A histidine on a strand of the target marks one side of the site, and a loop with consecutive glycines runs nearby. The target is a PH domain-containing protein from Hyphomicrobiales, possibly a single domain of it, and the binder is a 126-residue nanobody.

Target sequence: MDSISRYHLSAHEAGLWNVIDTTTGGPAEVEVDGKFMLLYKLPREEAEGWSRTLNAGLGAHRPSRAKP

Starting nanobody: QVQLVESGGGLVQAGGSLRLSCAVSGRTDSIGALGWFRQAPGKEREFVAGIWVDGGSTYVADSAKGRFTISRDNAKNSVYLQMDSLKPEDTALYYCAAYDLNLRVSRNGGLGWAYWGQGTQVTVSS

Here is the predicted structure of the unmutated complex.
Amino acid sequence: MDSISRYHLSAHEAGLWNVIDTTTGGPAEVEVDGKFMLLYKLPREEAEGWSRTLNAGLGAHRPSRAKP
Amino acid sequence: QVQLVESGGGLVQAGGSLRLSCAVSGRTDSIGALGWFRQAPGKEREFVAGIWVDGGSTYVADSAKGRFTISRDNAKNSVYLQMDSLKPEDTALYYCAAYDLNLRVSRNGGLGWAYWGQGTQVTVSS
Repeated sequence: MDSISRYHLSAHEAGLWNVIDTTTGGPAEVEVDGKFMLLYKLPREEAEGWSRTLNAGLGAHRPSRAKP
Repeated sequence: QVQLVESGGGLVQAGGSLRLSCAVSGRTDSIGALGWFRQAPGKEREFVAGIWVDGGSTYVADSAKGRFTISRDNAKNSVYLQMDSLKPEDTALYYCAAYDLNLRVSRNGGLGWAYWGQGTQVTVSS
């Protein structure tokens, strides 16, 4: 596993971070307790935790595509 | 609704540079990111670079890292892609796109990149 992780961290501002889904170029989308949320403008520790979880294949996630 | 119009494409020799522009208009209240994508013949569309509307931090795909730079001019409502050290592999139709933070939720987990321009062709010759 070189540097080909699907989910990357991206700084947003002022200590907030996003988790990028590299297959879509946008914030990762996850489902928690039946609710979809974007991994957008999170505290750094939380974003890092999500990145590890998603790259390990453990989070619920729907694939996204770049085209409409 | 958001309208995006790309310009600046053309024919350039390998090693050269080109700057793409994207004029952004309409209702941008829910737009969280602006980005550039490209599609070469016979290939799937791929992400190239993005910029977060809040804060203005940028991110680029590995294939473009170190060569392409995305930037934004808020006064002109424009987004740019500066492409340096161009290679024949960069030949593609380049699209500007906008990520709608609210539409992603309403689309039942679908694509948040809801708005797209018509594209501008970049051709890199050897």

All structures are predicted, and the binding outcomes are computed from them rather than measured. Numbering is sequential along each chain, not by an antibody scheme.

At the start, the binder's CDR2 meets target H12 and its surroundings, while CDR3 and framework F47 lie against the target's glycine loop, T24 to P27. Mutations are always in the binder. Each design is built on and compared with the reference, the best design so far, and its mutations are kept only if it becomes the new reference.

## Design 1: A33L

A33 in CDR1 has no lasting contact with the target. With A33L, the binder should bind more avidly than the starting design, and this becomes the reference. The leucine only grazes target G25, G26 and P27, and may fill space beside that loop. Binder Y59 also moves its hydrogen bond from the target's G25 backbone to H8, while binder W52 loses target S10 and I20, so the gain may be indirect.

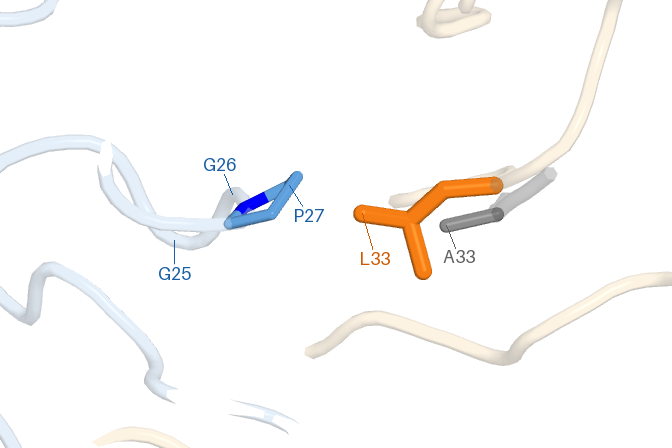
A33L beside target G25, G26 and P27, with the old side chain gray, the new one orange and target residues blue. These views use one predicted model apiece and draw its polar contacts as dashes; only those that persist from model to model count as bonds in the text.

## Design 2: S57P and Y59W

In CDR2, S57 hydrogen-bonds to the target's A11 backbone and touches H12, while Y59 hydrogen-bonds to target H8 and rests against H8 and I20. According to the model, S57P with Y59W likely has no effect on binding. Proline keeps only the H12 contact, and tryptophan covers target I20 and G25, bonding to the G25 backbone. Gains and losses may cancel.

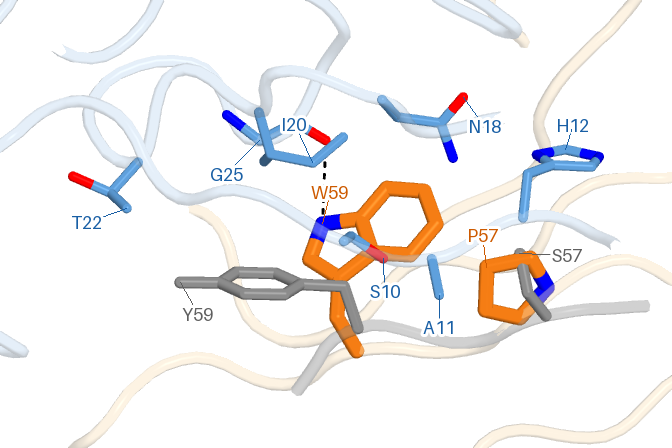
S57P and Y59W near target A11, H12, I20 and G25.

## Design 3: Y59F and W113Y

Y59F alters the partner of target H8 and I20. W113Y replaces a CDR3 residue that hydrogen-bonds to the target's T24 backbone and lies over G25. Once both are introduced, the nanobody is predicted to be a weaker binder. F59 touches target I20, T22 and G25 but loses H8, while Y113 keeps the T24 bond but leaves G25. Either loss could be responsible.

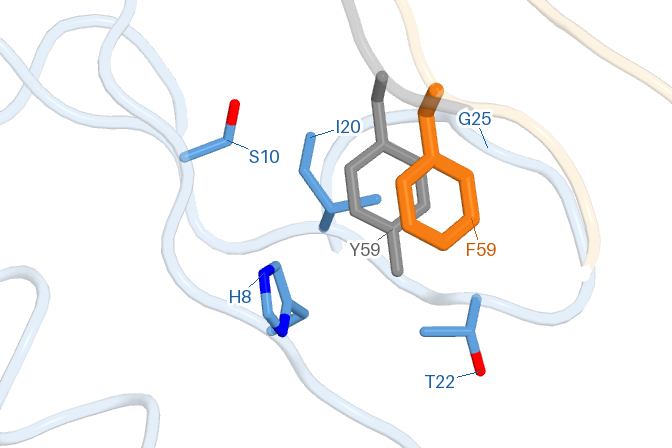
Y59F among target H8, I20, T22 and G25.

## Design 4: Y59F

Alone, Y59F removes just the hydroxyl that bonds to target H8. This binder should bind less avidly than the reference. The ring still contacts target I20 and now meets G25, which suggests that packing without a hydrogen bond is insufficient here.

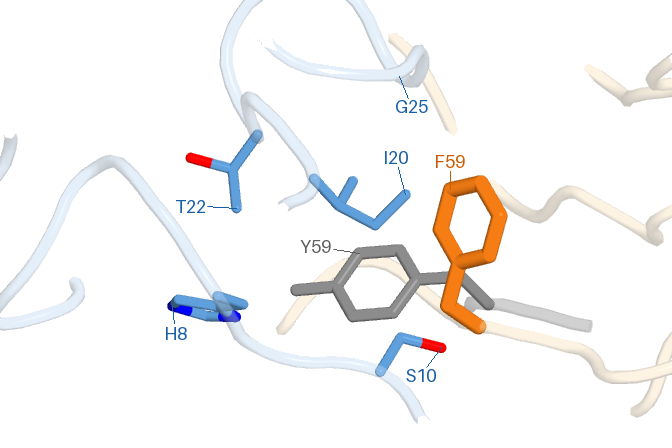
Y59F near target H8, I20 and G25.

## Design 5: G32V

G32 in CDR1 makes no persistent target contact. The model indicates that G32V likely diminishes binding. Valine reaches target Y40, but the binder shifts: its D54 loses a backbone hydrogen bond to target H12, its S57 leaves H12, and its Y59 trades H8 for G25. The added bulk may unseat CDR2.

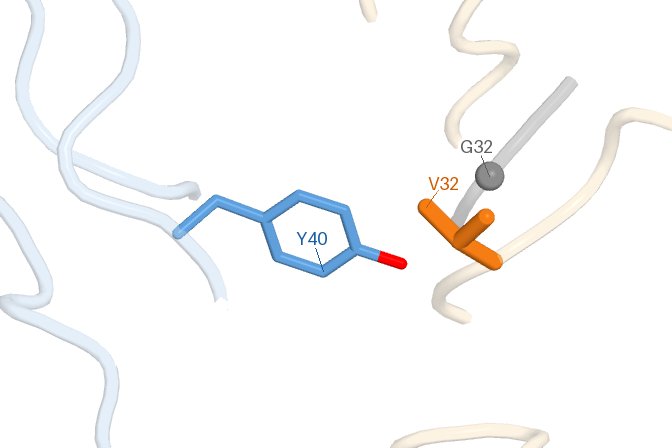
G32V beside target Y40.

## Design 6: Y99I

Y99 in CDR3 rests against target G26 and P27. With Y99I in place, the nanobody is expected to be a much weaker binder. No reliable complex is predicted, so new contacts cannot be read. A branched side chain may be a poor substitute for a flat ring against this loop.

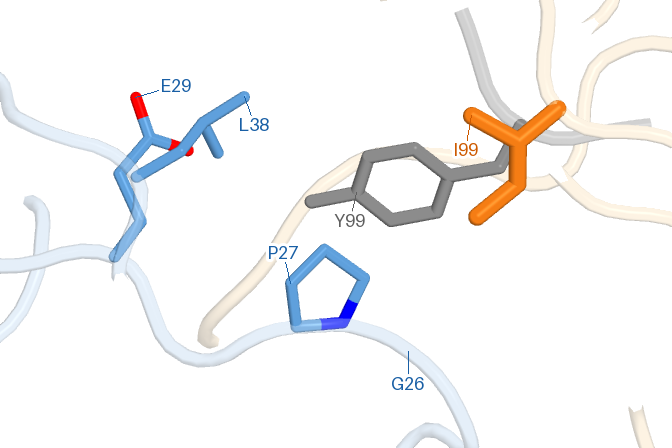
Y99I with target G26, P27, E29 and L38.

## Design 7: L103M

L103 in CDR3 contacts target F36, M37 and L38. The binder with L103M should bind about as avidly as the reference. Methionine keeps F36 and M37, and binder Y59 switches its hydrogen bond from target H8 to the G25 backbone. This greasy patch appears to accept either hydrophobic side chain.

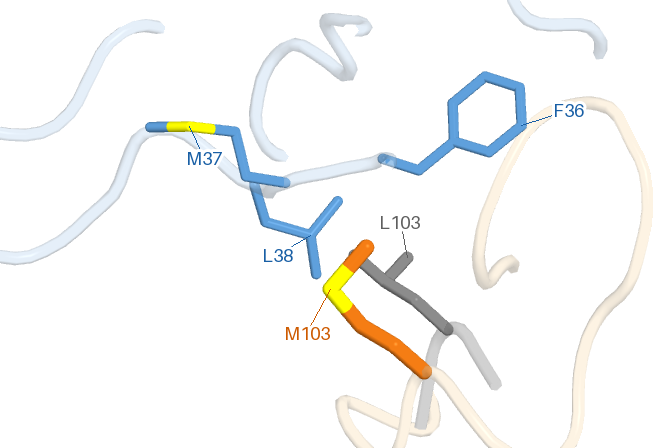
L103M against target F36, M37 and L38.

## Design 8: L101V

L101 in CDR3 leans on target Y40. By the model's account, L101V likely leaves binding unchanged. The binder shifts, valine touches target L38 as well as Y40, and binder Y59 again trades target H8 for G25. A smaller aliphatic group seems sufficient.

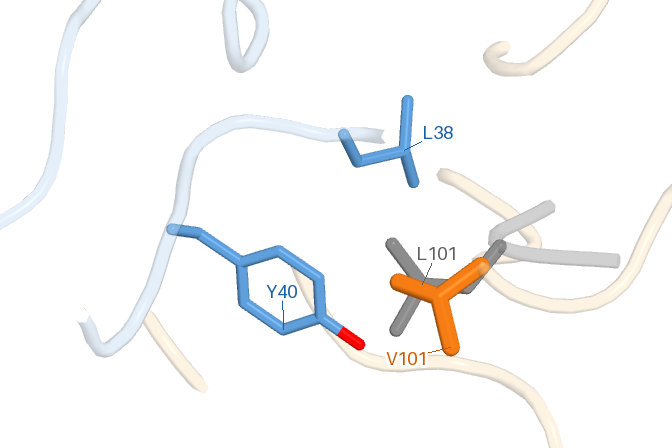
L101V beside target L38 and Y40.

## Design 9: Y59W and L101Q

Y59W replaces the contact with target H8 and I20, and L101Q the contact with target Y40. Together they make a far weaker binder in the prediction. Tryptophan sits much as in design 2, and glutamine still touches Y40. Since Y59W was tolerated alongside S57P, suspicion falls on a polar amide against the aromatic ring, although neither mutation is tested alone.

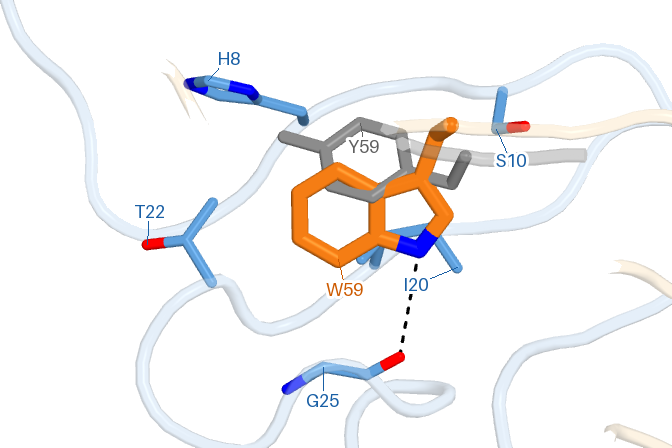
Y59W among target H8, I20, T22 and G25.

## Design 10: Y59K

Y59K puts a flexible, charged chain where a ring rests against target H8 and I20. The binder should bind less avidly than the reference. Lysine keeps a hydrogen bond to H8 but loses the packing. Read with Y59F, this suggests that the position needs both a ring and a hydrogen-bonding group.

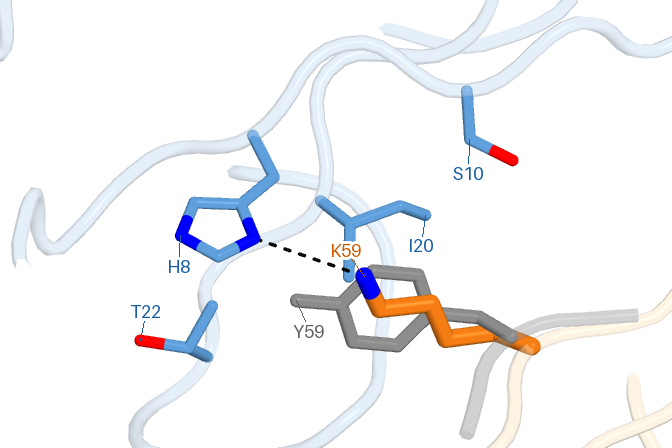
Y59K near target H8 and I20.

## Design 11: W113T

W113 bonds to the target's T24 backbone and covers G25. The model suggests that W113T greatly diminishes binding, and it finds no dependable placement for the binder. Threonine is probably too short to reach that backbone or cover the glycine.

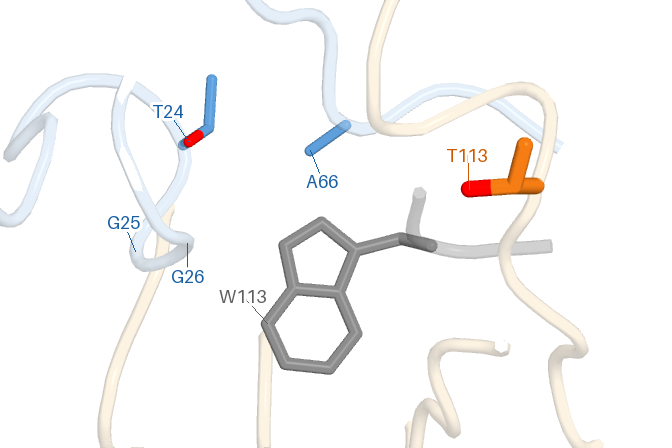
W113T, laid onto the earlier design's pose, with target T24, G25 and G26.

## Design 12: R104F and G109P

In CDR3, R104 has no stable target contact, and G109 only brushes target R65. Once R104F and G109P are introduced, the nanobody is predicted to be a tighter binder, and it becomes the reference. In a shifted pose, F104 lies against target E29, F36, M37 and L38, while P109 skims target R6, D21, T24 and E29. The backbone of binder G110 gains a hydrogen bond to target E29. Phenylalanine may suit the hydrophobic patch and proline may stiffen the loop, but their contributions cannot be separated.

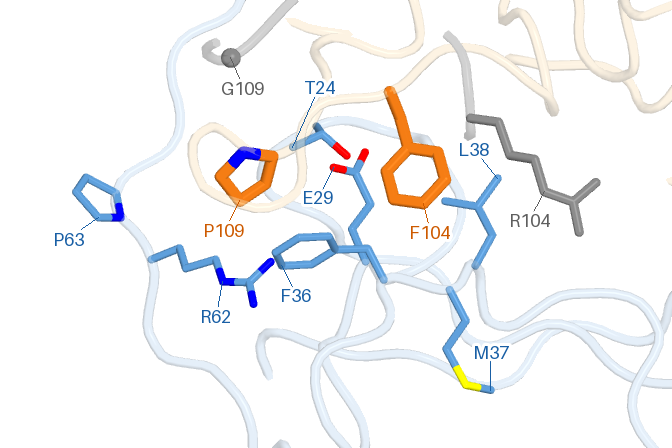
R104F and G109P, with the old binder laid onto the new pose, near target T24, E29, F36, M37 and L38.

## Design 13: N108G

N108 in CDR3 makes only glancing contact with target E29. With N108G, the binder should bind as avidly as the reference. Glycine grazes target F36. Binder G110 loses its bond to target E29, perhaps offset by binder V105 and P109 settling against target L38 and F36.

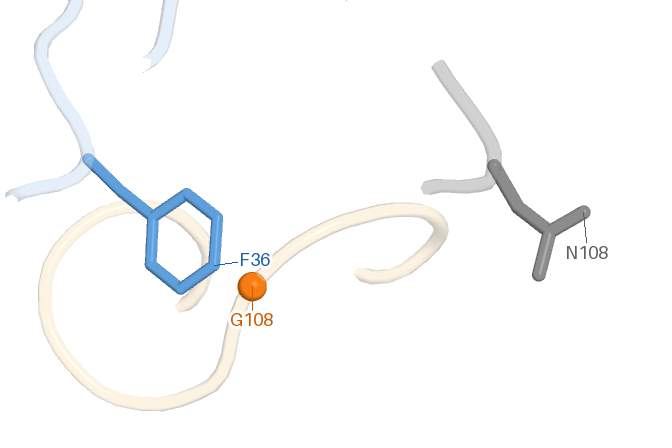
N108G near target F36, with the old binder laid onto the new pose.

## Design 14: L111V

L111 in CDR3 just brushes target E29. According to the model, L111V likely has no effect on binding. Valine makes no lasting contact, consistent with a peripheral position.

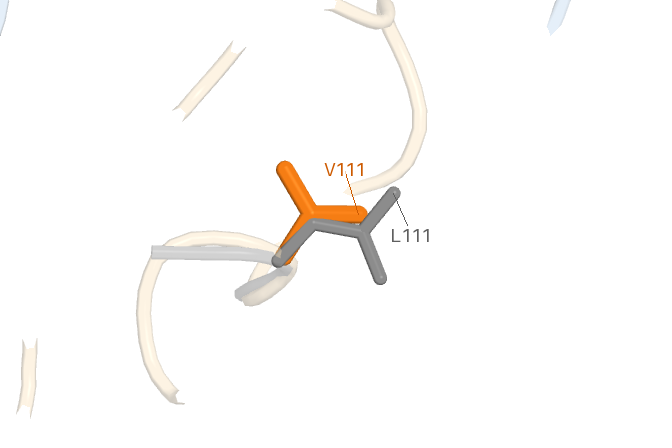
L111V, with no target residue close enough to be drawn.

## Design 15: Y99P

In the current reference, Y99 contacts target P27 and L38 and hydrogen-bonds to E29. Y99P is expected to make a far weaker binder. As with isoleucine, no trustworthy complex emerges. Both replacements lack the aromatic ring and hydroxyl, and proline may also distort the start of CDR3.

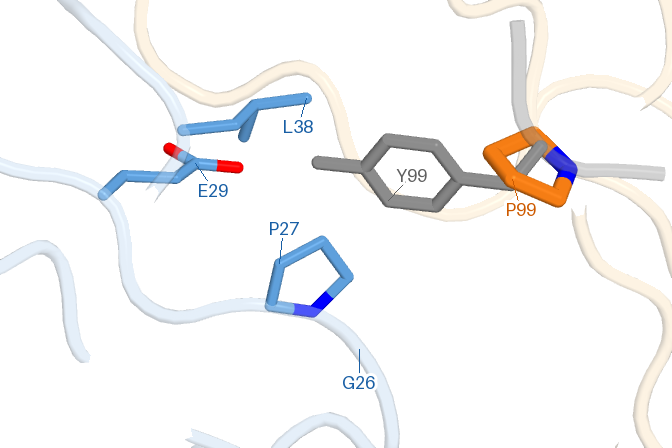
Y99P with target G26, P27, E29 and L38.

## Design 16: G55S

G55 in CDR2 lightly touches target E13. The binder with G55S should bind more avidly than the reference, and replaces it. Serine rests against target H12 and hydrogen-bonds to its backbone, while binder D54 now bonds to H12 through its side chain instead of its backbone. A small polar group probably completes the fit around the histidine.

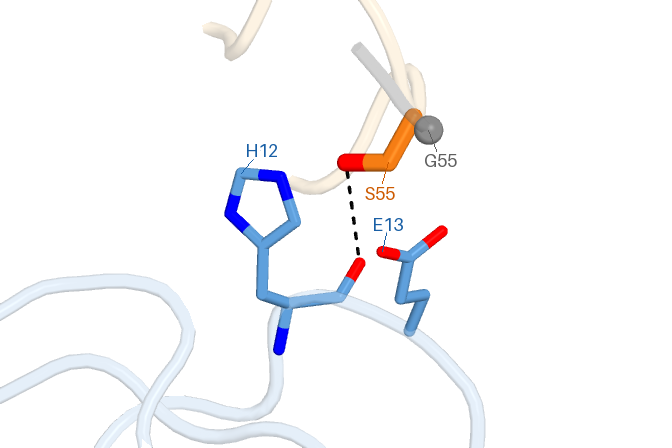
G55S beside target H12 and E13.

## Design 17: L101W

L101W enlarges the side chain resting on target Y40. The model indicates that it likely diminishes binding. Tryptophan reaches target L38 as well as Y40, and binder F104 gains target M37 and L38. However, binder D54 loses its packing with target H12, and binder Y59 its bond to target H8. The large ring may disturb the seating of CDR2.

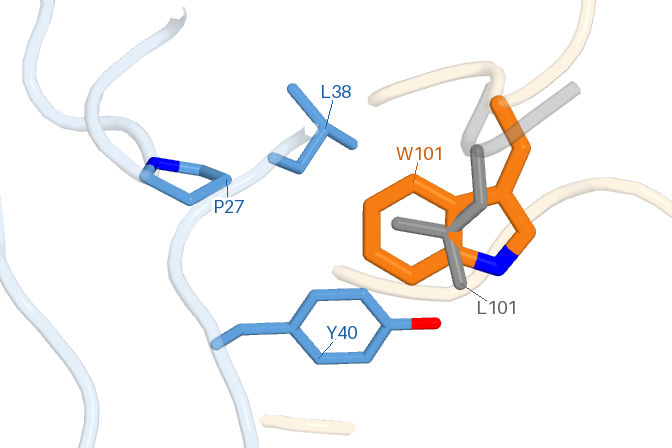
L101W among target P27, L38 and Y40.

## What the predictions favor

The best design is design 16, carrying A33L, G55S, R104F and G109P. Its interface is modelled with confidence, and it is predicted to bind far better than the start.

Final nanobody: QVQLVESGGGLVQAGGSLRLSCAVSGRTDSIGLLGWFRQAPGKEREFVAGIWVDSGSTYVADSAKGRFTISRDNAKNSVYLQMDSLKPEDTALYYCAAYDLNLFVSRNPGLGWAYWGQGTQVTVSS

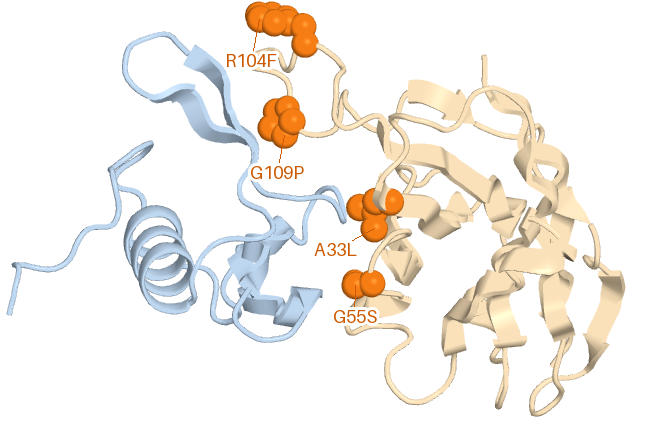
The final complex, with the target pale blue, the binder pale orange and side chains that differ from the start as orange spheres.

Around the target's glycine loop, the predictions favor aromatic side chains: binder Y99 against target P27, with a hydrogen bond to E29, and binder W113 over target G25, bonded to the T24 backbone. Binder position 59 favors a ring that covers target I20 and can also hydrogen-bond to H8 or the G25 backbone.

Target H12 is best met by small polar residues, as in binder D54, S55 and S57, with D54 also forming a salt bridge to target K41. Binder W52 and F47 contact target H12 and G25 respectively, but are never varied. Target Y40 suits a modest aliphatic residue at binder 101. Leucine at binder 33 is favored, as is the pair F104 and P109, although none of these is a steady contact in the final model. Binder positions 103, 108 and 111 tolerate the substitutions tried.

The predictions disfavor non-aromatic replacements at binder 99 or 113, a residue at 59 that offers only packing or only a hydrogen bond, valine at 32, and tryptophan or possibly glutamine at 101.